# Fitting a nanobody to a charged helical surface

A helical surface that mixes acidic, basic and nonpolar side chains poses a chemical problem. Covering its nonpolar patches is favorable, but neighboring polar groups lose water in the process and need new partners. The target here, a lysozyme inhibitor LprI-like N-terminal domain-containing protein from an unclassified Sphingomonas, presented such a surface to a 113-residue nanobody. All structures came from models, and effects on binding were predicted by evaluating those interfaces rather than measured.

Target sequence, possibly one domain of the protein: MIGVVAIVLAQVGGMPPNTCANPLDQSTMTRCAYEDYDKADAQLNAQWRRTLARRRDLDKANPMDGAPTYMAALTAAQRAWIAYRDAQCAVEGQEMRGGSGEPMIAGQCLARLTRERTAYLKRVEHE

Starting nanobody: QVQLVESGGGLVQPGRSLRLSCAASGYNLSIHSVAWYRQAPGKQRELVASISVLSKTDYADSVKGRFTISRDNGKNTVYLQMNSLKPEDTAVYYCNVYRDIYWGQGTQVTVSS

Here is the predicted structure of the unmutated complex.
């Protein structure tokens, strides 16, 4: 009696989903980096409104003569930070010069630095 | 130095169309959320439309179905296509990045017979 070990080759049908939970190629990894940055950007914008409103309240309580207001100083810092973030993330992306990973690295940098700034603004709100 | 410049406003009859442009220099709009606001005389500035980094759009109820926000990253420009204009759309229109951080100087849209 011949014992047959039937190796059932499950047909490798249906590739796994190409999602941000399981990215299968570079273009999906890049898309996912910018989706993450989009979320971080939305969080920053929400936090910015709260922190700026706190600074507005401080200005009302502490009117100043001849000095930048709390709002003006924070706004100047935020403008400088935006310019820094964008330039820094271009530098980090260029480490992959000409490679398919350049936009992914830039997007990851944008998300990272944006979340760091949000955390800082959250601290400023509560000072 | 960052500069946002709005253009494309004018005087039009009701039911006509205009396309507004927001062009940036010193600033890469492709990695920023951008919004259009408007302010009519004697009224507060109101959000009209926004476009996220991934080009996801959102609209005020008063303009849904008539206005379309879009971006052209090759020209570093964001557009507001305004169709079926009504007298109630008369306002100065502003583009804005990061709400309260960068504003343009505005472009006037007047809709009247």
């Amino acid at each position: 009696m011949i014992g047959v070990v039937a190796i059932v080759l499950a047909q490798v049908g249906g590739m796994p989903p190409n999602t941000c939970a399981n990215p299968l190629d570079q273009s999906t990894m890049t898309r996912c980096a910018y989706e993450d940055y989009d979320k971080a950007d939305a969080q920053l914008n929400a936090q910015w409104r709260r922190t700026l409103a706190r600074r507005r309240d401080l200005d009302k309580a502490n009117p100043m003569d001849g000095a930048p207001t709390y709002m003006a100083a924070l706004t100047a810092a935020q403008r400088a930070w935006i310019a820094y973030r964008d330039a820094q993330c271009a530098v980090e992306g260029q480490e992959m010069r000409g490679g398919s990973g350049e936009p992914m690295i830039a997007g990851q940098c944008l998300a990272r630095l944006t979340r760091e700034r949000t955390a800082y603004l959250k601290r400023v709100e509560h000072e | 130095q960052v500069q946002l410049v709005e253009s494309g406003g004018g005087l039009v009859q009701p039911g006509r169309s205009l396309r507004l442009s927001c062009a940036a220099s010193g600033y890469n709009l492709s990695i920023h959320s951008v919004a259009w606001y408007r302010q009519a005389p004697g009224k507060q500035r109101e959000l009209v439309a926004s476009i996220s980094v991934l080009s996801k759009t959102d609209y005020a109820d008063s303009v849904k179905g008539r206005f379309t926000i879009s971006r052209d990253n090759g020209k570093n420009t964001v557009y507001l296509q305004m169709n079926s204009l009504k007298p109630e759309d008369t306002a100065v229109y502003y583009c804005n990045v990061y709400r309260d951080i960068y504003w343009g100087q505005g472009t006037q849209v007047t809709v009247s017979s």

Numbering ran sequentially along each chain. Initially, the binder's CDR1 loop lay against target Y37, D41, I82, D86 and L110, while CDR2 met target Y34, E35, Y37 and D38. CDR3 spanned target residues from D41 to L52 and from Q78 to R85. Each mutant was compared with the working design, the best one so far.

## 1. Y98->S/D100->S

Serine replaced binder Y98, which hydrogen-bonded to target D41 and R85 and packed against L44, N45 and I82, and binder D100, which rested on target L52. The mutant ranked worse and was dropped.

Both serines only grazed the target. Binder R99 gained a salt bridge to target D41, but this apparently could not repay the lost packing and hydrogen bonds.

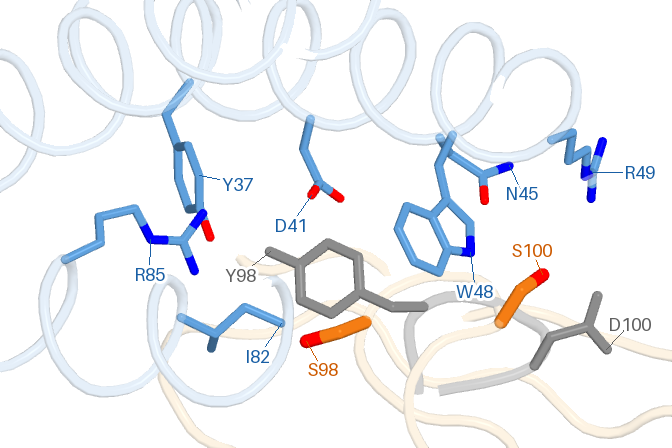
Y98->S/D100->S near target D41, N45 and R85, with old side chains gray, new ones orange and target residues blue. Dashes in these pictures mark polar contacts in a single prediction; the text counts only contacts that most of the models share.

## 2. I101->W/Y102->N

Before these changes, binder I101 contacted target W48, Q78 and I82 and made a backbone hydrogen bond with R79, which binder Y102 also touched. Predicted affinity rose, and this became the working design.

W101 reached target L52, and N102 kept the R79 contact. Binder R99 gained a hydrogen bond to target N45, while binder Y98 lost its bond to target D41. The large indole may have seated the loop better, although neither change was tested alone.

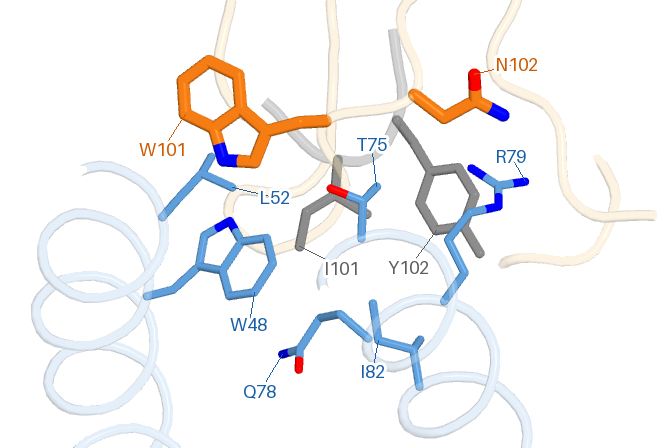
I101->W/Y102->N beside target W48, L52 and R79.

## 3. V53->H/Y98->V

Binder V53 lay against target Y37 and D41, with a backbone hydrogen bond to D38, and binder Y98 now rested on target N45. Replacing both brought a large predicted loss.

No reliable binding pose emerged. Histidine may have crowded CDR2, or valine may have been too short at position 98.

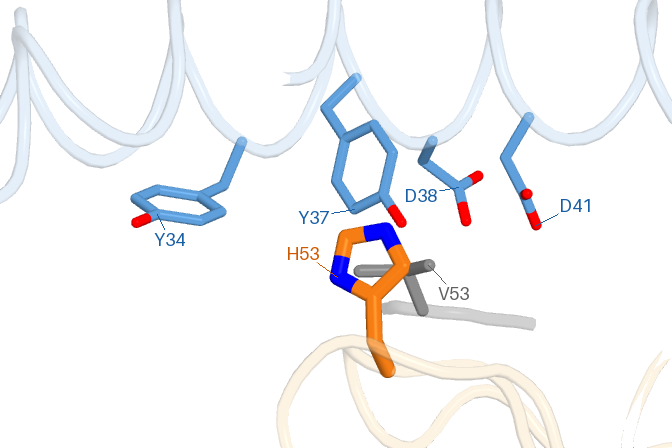
V53->H with target Y34, Y37, D38 and D41.

## 4. L54->W/Y98->W

Tryptophan replaced both binder L54, which covered target Y34, E35 and D38, and binder Y98, next to target N45. This mutant ranked far worse and was set aside.

Its placement on the target was uncertain. Two bulky rings may have been more than the interface could accommodate, but their effects could not be separated.

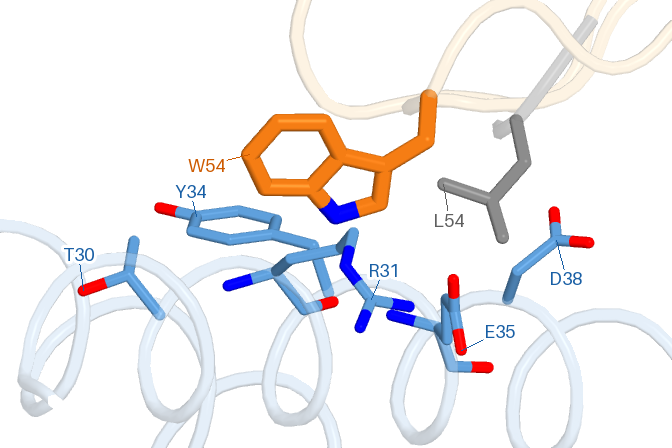
L54->W near target Y34, E35 and D38.

## 5. Y27->R/D100->N

Binder Y27 packed against target I82, and binder D100 now formed a salt bridge with target R79. With both changed, the nanobody was expected to be a much weaker binder.

The modelling gave no dependable arrangement. Adding a positive charge and removing a negative one plausibly suited the neighborhood of target R79 poorly.

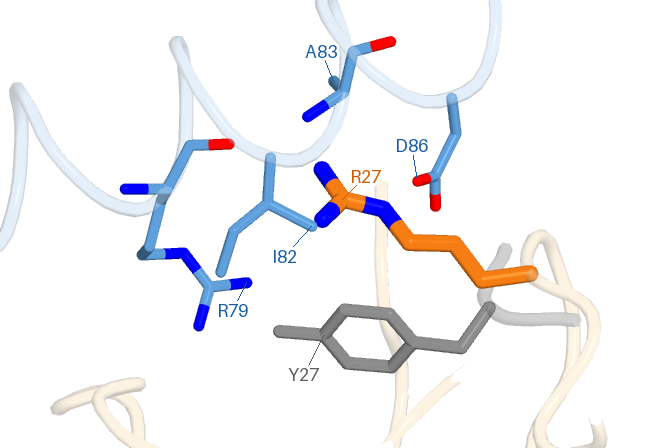
Y27->R, laid onto the working design's pose, near target R79, I82 and D86.

## 6. I31->F

Binder I31 touched target D86 and L110 and made a backbone hydrogen bond with Y37. Phenylalanine produced a predicted loss, so isoleucine stayed.

F31 kept those contacts and also reached target C89 and A106. However, binder S33 lost its hydrogen bond to target D41, and binder S52 and V53 lost theirs to target D38. The ring seemed to buy local packing at the expense of polar contacts elsewhere.

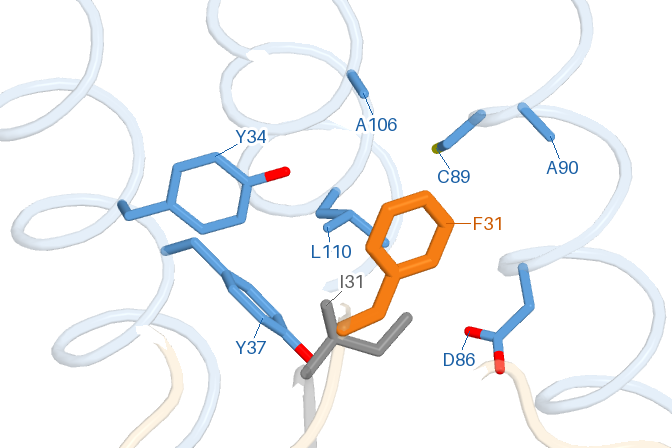
I31->F among target Y37, D86, C89, A106 and L110.

## 7. L54->V

This change shortened binder L54, which lay across target Y34, E35 and D38. Predicted affinity was essentially unchanged, and leucine was retained.

Valine touched the same three residues, although the backbone hydrogen bond to D38 disappeared. A smaller nonpolar group was apparently enough to cover this patch.

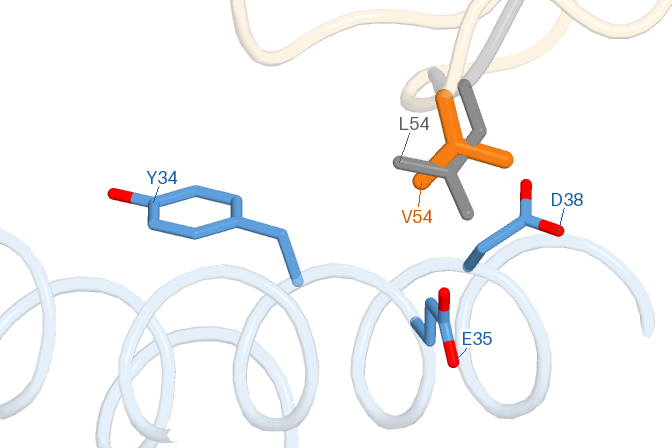
L54->V against target Y34, E35 and D38.

## 8. V53->N/K56->D

Asparagine replaced binder V53, which packed against target Y37 and D41, and aspartate replaced binder K56, a salt-bridge partner of target D38. Predicted affinity fell sharply.

The mutant could not be placed with confidence. Reversing the charge beside D38 probably turned attraction into repulsion, though losing valine's nonpolar contact may also have mattered.

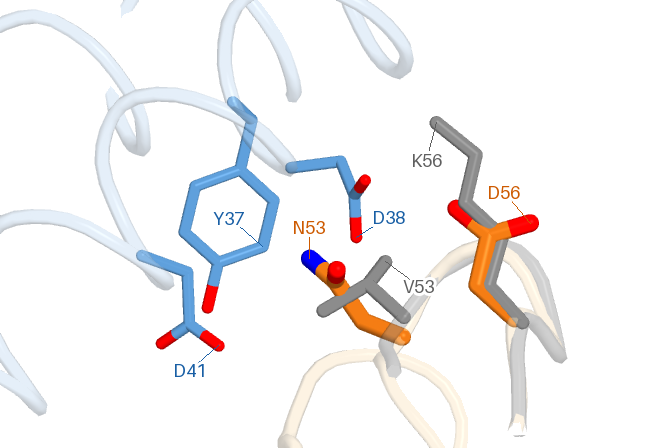
V53->N/K56->D, superimposed on the working design's pose, with target Y37, D38 and D41.

## 9. H32->L/S52->N

Both altered residues had bonded to carboxylates: binder H32 to target D86, and binder S52 to target D38. The pair ranked far worse and was discarded.

There was no trustworthy pose to inspect. Leucine's side chain cannot hydrogen-bond, and asparagine holds its polar group farther out than serine, so either change could have left an acid without its partner.

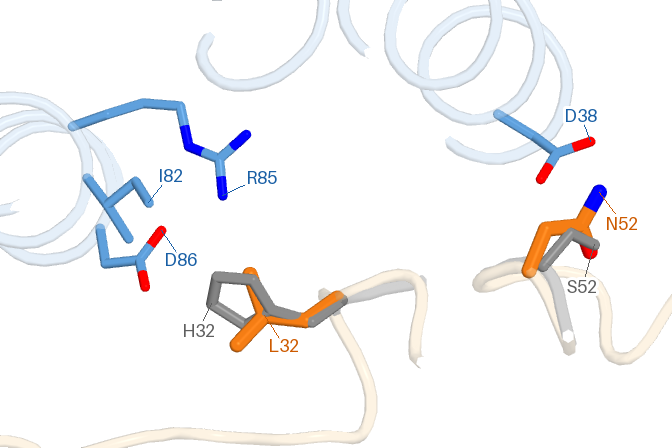
H32->L/S52->N, overlaid on the working design's pose, near target D38 and D86.

## 10. Y98->F

This change removed the hydroxyl from binder Y98, which leaned on target N45. The result was a predicted gain, and F98 entered the working design.

Phenylalanine kept the N45 contact, while binder N102 lost touch with target R79, so the contacts did not explain the gain. The tyrosine had lacked a hydrogen bond to the target since mutant 2, and removing its hydroxyl may have lowered the cost of shedding water.

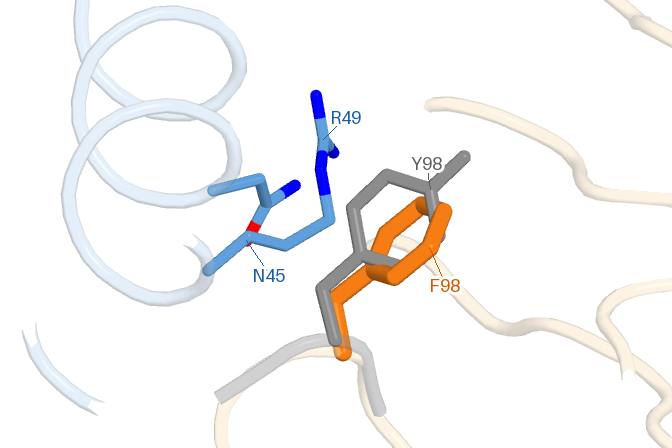
Y98->F beside target N45 and R49.

## 11. L54->M

Methionine took the place of binder L54 over target Y34, E35 and D38. The mutant ranked about level with the working design and was not adopted.

M54 covered the same residues and made a backbone hydrogen bond to D38. Together with the valine result, this suggested tolerance for nonpolar side chains of moderate size.

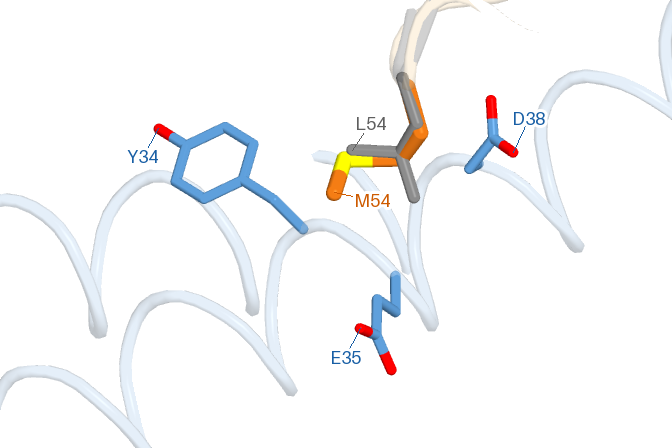
L54->M alongside target Y34, E35 and D38.

## 12. L54->Y/D100->F

Aromatic residues replaced binder L54, on target Y34, E35 and D38, and binder D100, which at this stage had no consistent target contact. A large predicted loss followed.

No convincing pose was found. As in mutant 4, a large ring at position 54 may have fitted badly, but again a second change could have been responsible.

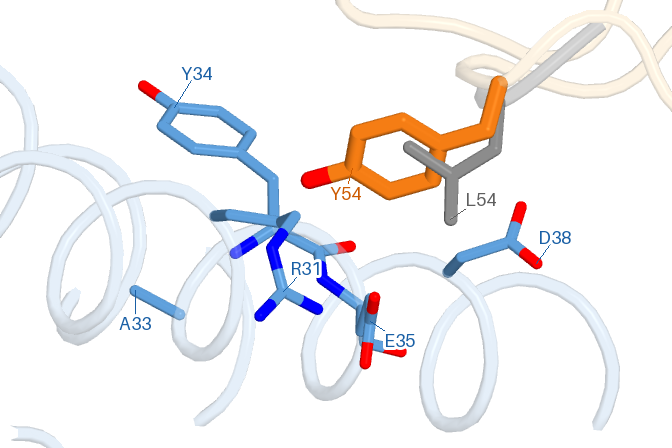
L54->Y, placed on the working design's pose, near target Y34, E35 and D38.

## 13. I31->V/S52->T

Binder I31, against target D86 and L110, lost one carbon, and binder S52, hydrogen-bonded to target D38, gained one. The mutant was expected to be a far weaker binder.

V31 kept L110 but lost D86, and T52 only brushed D38. Binder V53 also lost its backbone bond to target D38, and binder S33 its bond to target N45. The fit here seemed tight enough for even conservative changes to disturb neighboring bonds.

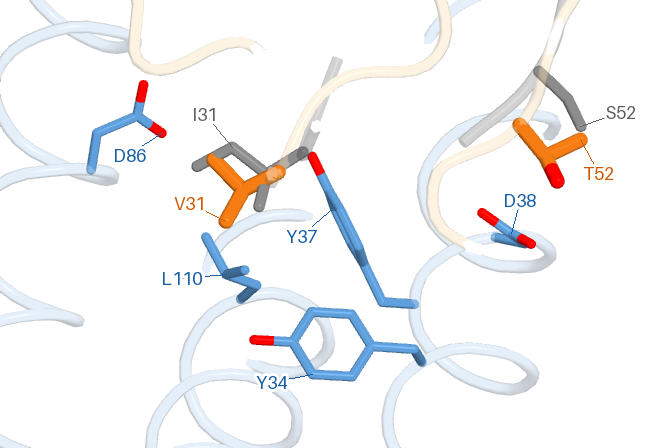
I31->V/S52->T with target Y37, D38, D86 and L110.

## 14. F98->M/R99->A

Methionine replaced binder F98, which rested on target N45, and alanine replaced binder R99, which only skimmed target N45 and W48. The mutant ranked better, and both changes were carried forward.

M98 retained the N45 contact, and the A99 backbone hydrogen-bonded to target N45, W48 and Q78. Binder D100 gained a backbone bond to target W48 and packing against I82. Less bulk probably let the main chain settle closer, though the credit belonged to the pair.

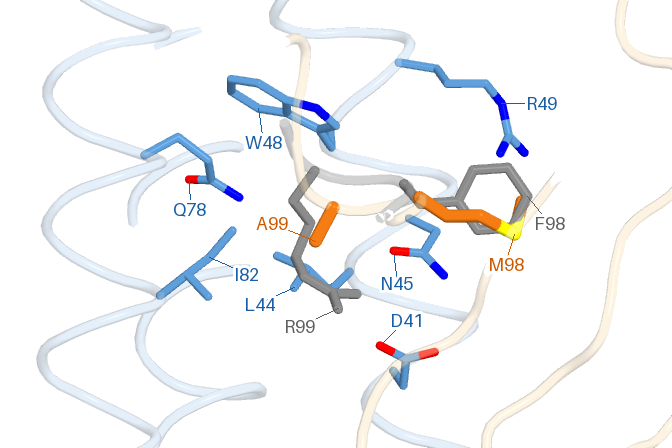
F98->M/R99->A among target N45, W48, Q78 and I82.

## 15. L54->P/D100->H

Besides packing, binder L54 made a backbone hydrogen bond to target D38. Binder D100 bonded to target W48, touched I82 and paired with R79. With proline and histidine substituted, predicted affinity fell steeply.

The pose shifted. H100 found contacts that included hydrogen bonds to target N45 and Q78, but the salt bridge was gone, P54 made no lasting contact, and CDR1 lost packing. Proline's lack of a backbone NH may have contributed, as may the repositioning around histidine.

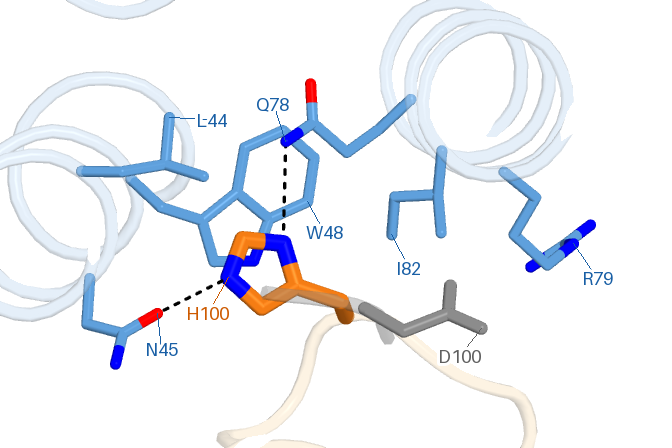
D100->H surrounded by target N45, W48, Q78, R79 and I82.

## 16. I31->V/S33->N

Valine again replaced binder I31 at target D86 and L110, while asparagine replaced binder S33, which bridged target D41 and N45. This combination ranked far worse.

V31 lost D86, and N33 bonded to target D38 and D41, while binder S52 and V53 lost their bonds to D38. Asparagine may have competed with CDR2 for that acid. I31->V, shared with mutant 13, was also suspect but never isolated.

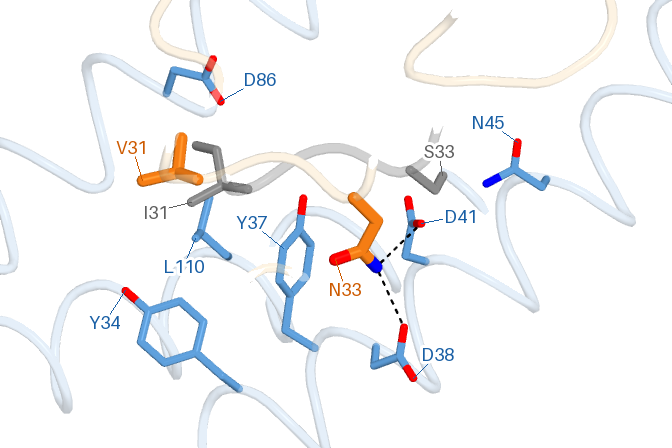
I31->V/S33->N near target D38, D41, N45 and D86.

## 17. Y27->D/S33->K

Charged residues replaced binder Y27, on target I82, and binder S33, between target D41 and N45. The predicted loss was large, and the working design stood.

In a shifted pose, D27 had no stable contact, K33 scarcely met D41, and binder S52 and V53 lost their bonds to target D38. Despite its complementary charge, lysine was probably too long for the space, and losing the tyrosine packing may have added to the cost.

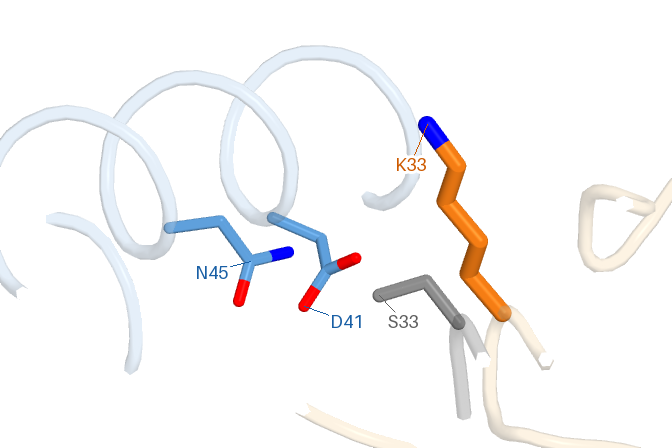
S33->K beside target D41 and N45.

## What the predictions favored

The best design was mutant 14, which ranked far better than the start and had a confidently modelled interface. Overall, it carried Y98->M/R99->A/I101->W/Y102->N.

Final nanobody: QVQLVESGGGLVQPGRSLRLSCAASGYNLSIHSVAWYRQAPGKQRELVASISVLSKTDYADSVKGRFTISRDNGKNTVYLQMNSLKPEDTAVYYCNVMADWNWGQGTQVTVSS

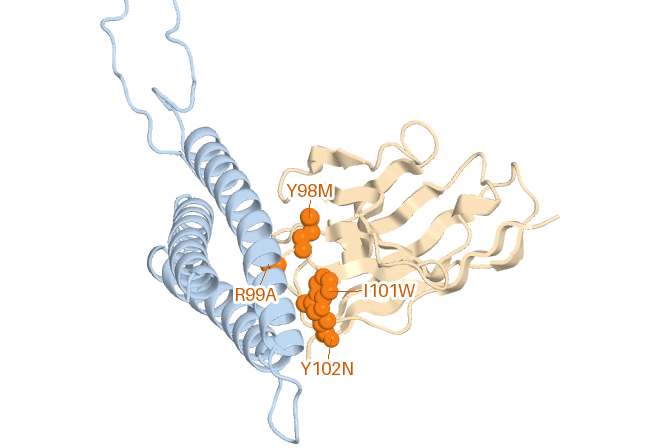
The final complex, with the target pale blue, the binder pale orange and side chains that differ from the start as orange spheres.

Against the target's acids, the predictions favored keeping precisely placed partners: binder H32 for target D86, binder S33 for target D41 and N45, and binder S52, K56 and the CDR2 backbone for target D38. Nonpolar packing surrounded these bonds, with binder Y27, I31 and V53 on target I82, L110 and Y37, respectively. Binder position 54 accepted leucine, valine or methionine about equally.

In CDR3, the predictions favored a nonpolar phenylalanine or methionine at 98, the latter together with a small alanine at 99 whose backbone bonded to target N45, W48 and Q78. The best design also kept an acid at 100 for target R79 and, alongside N102, placed a broad tryptophan at 101 against target L52, M71 and T75.

The predictions disfavored phenylalanine at binder position 31. With the caution owed to paired changes, they also argued against enlarging S33 or S52, making V53 polar, reversing the charge at 56, putting a charge at 27, replacing D100, or placing proline or a large ring at 54. Added contacts were generally a poor trade when they disrupted the hydrogen bonds around target D38, D41 and N45.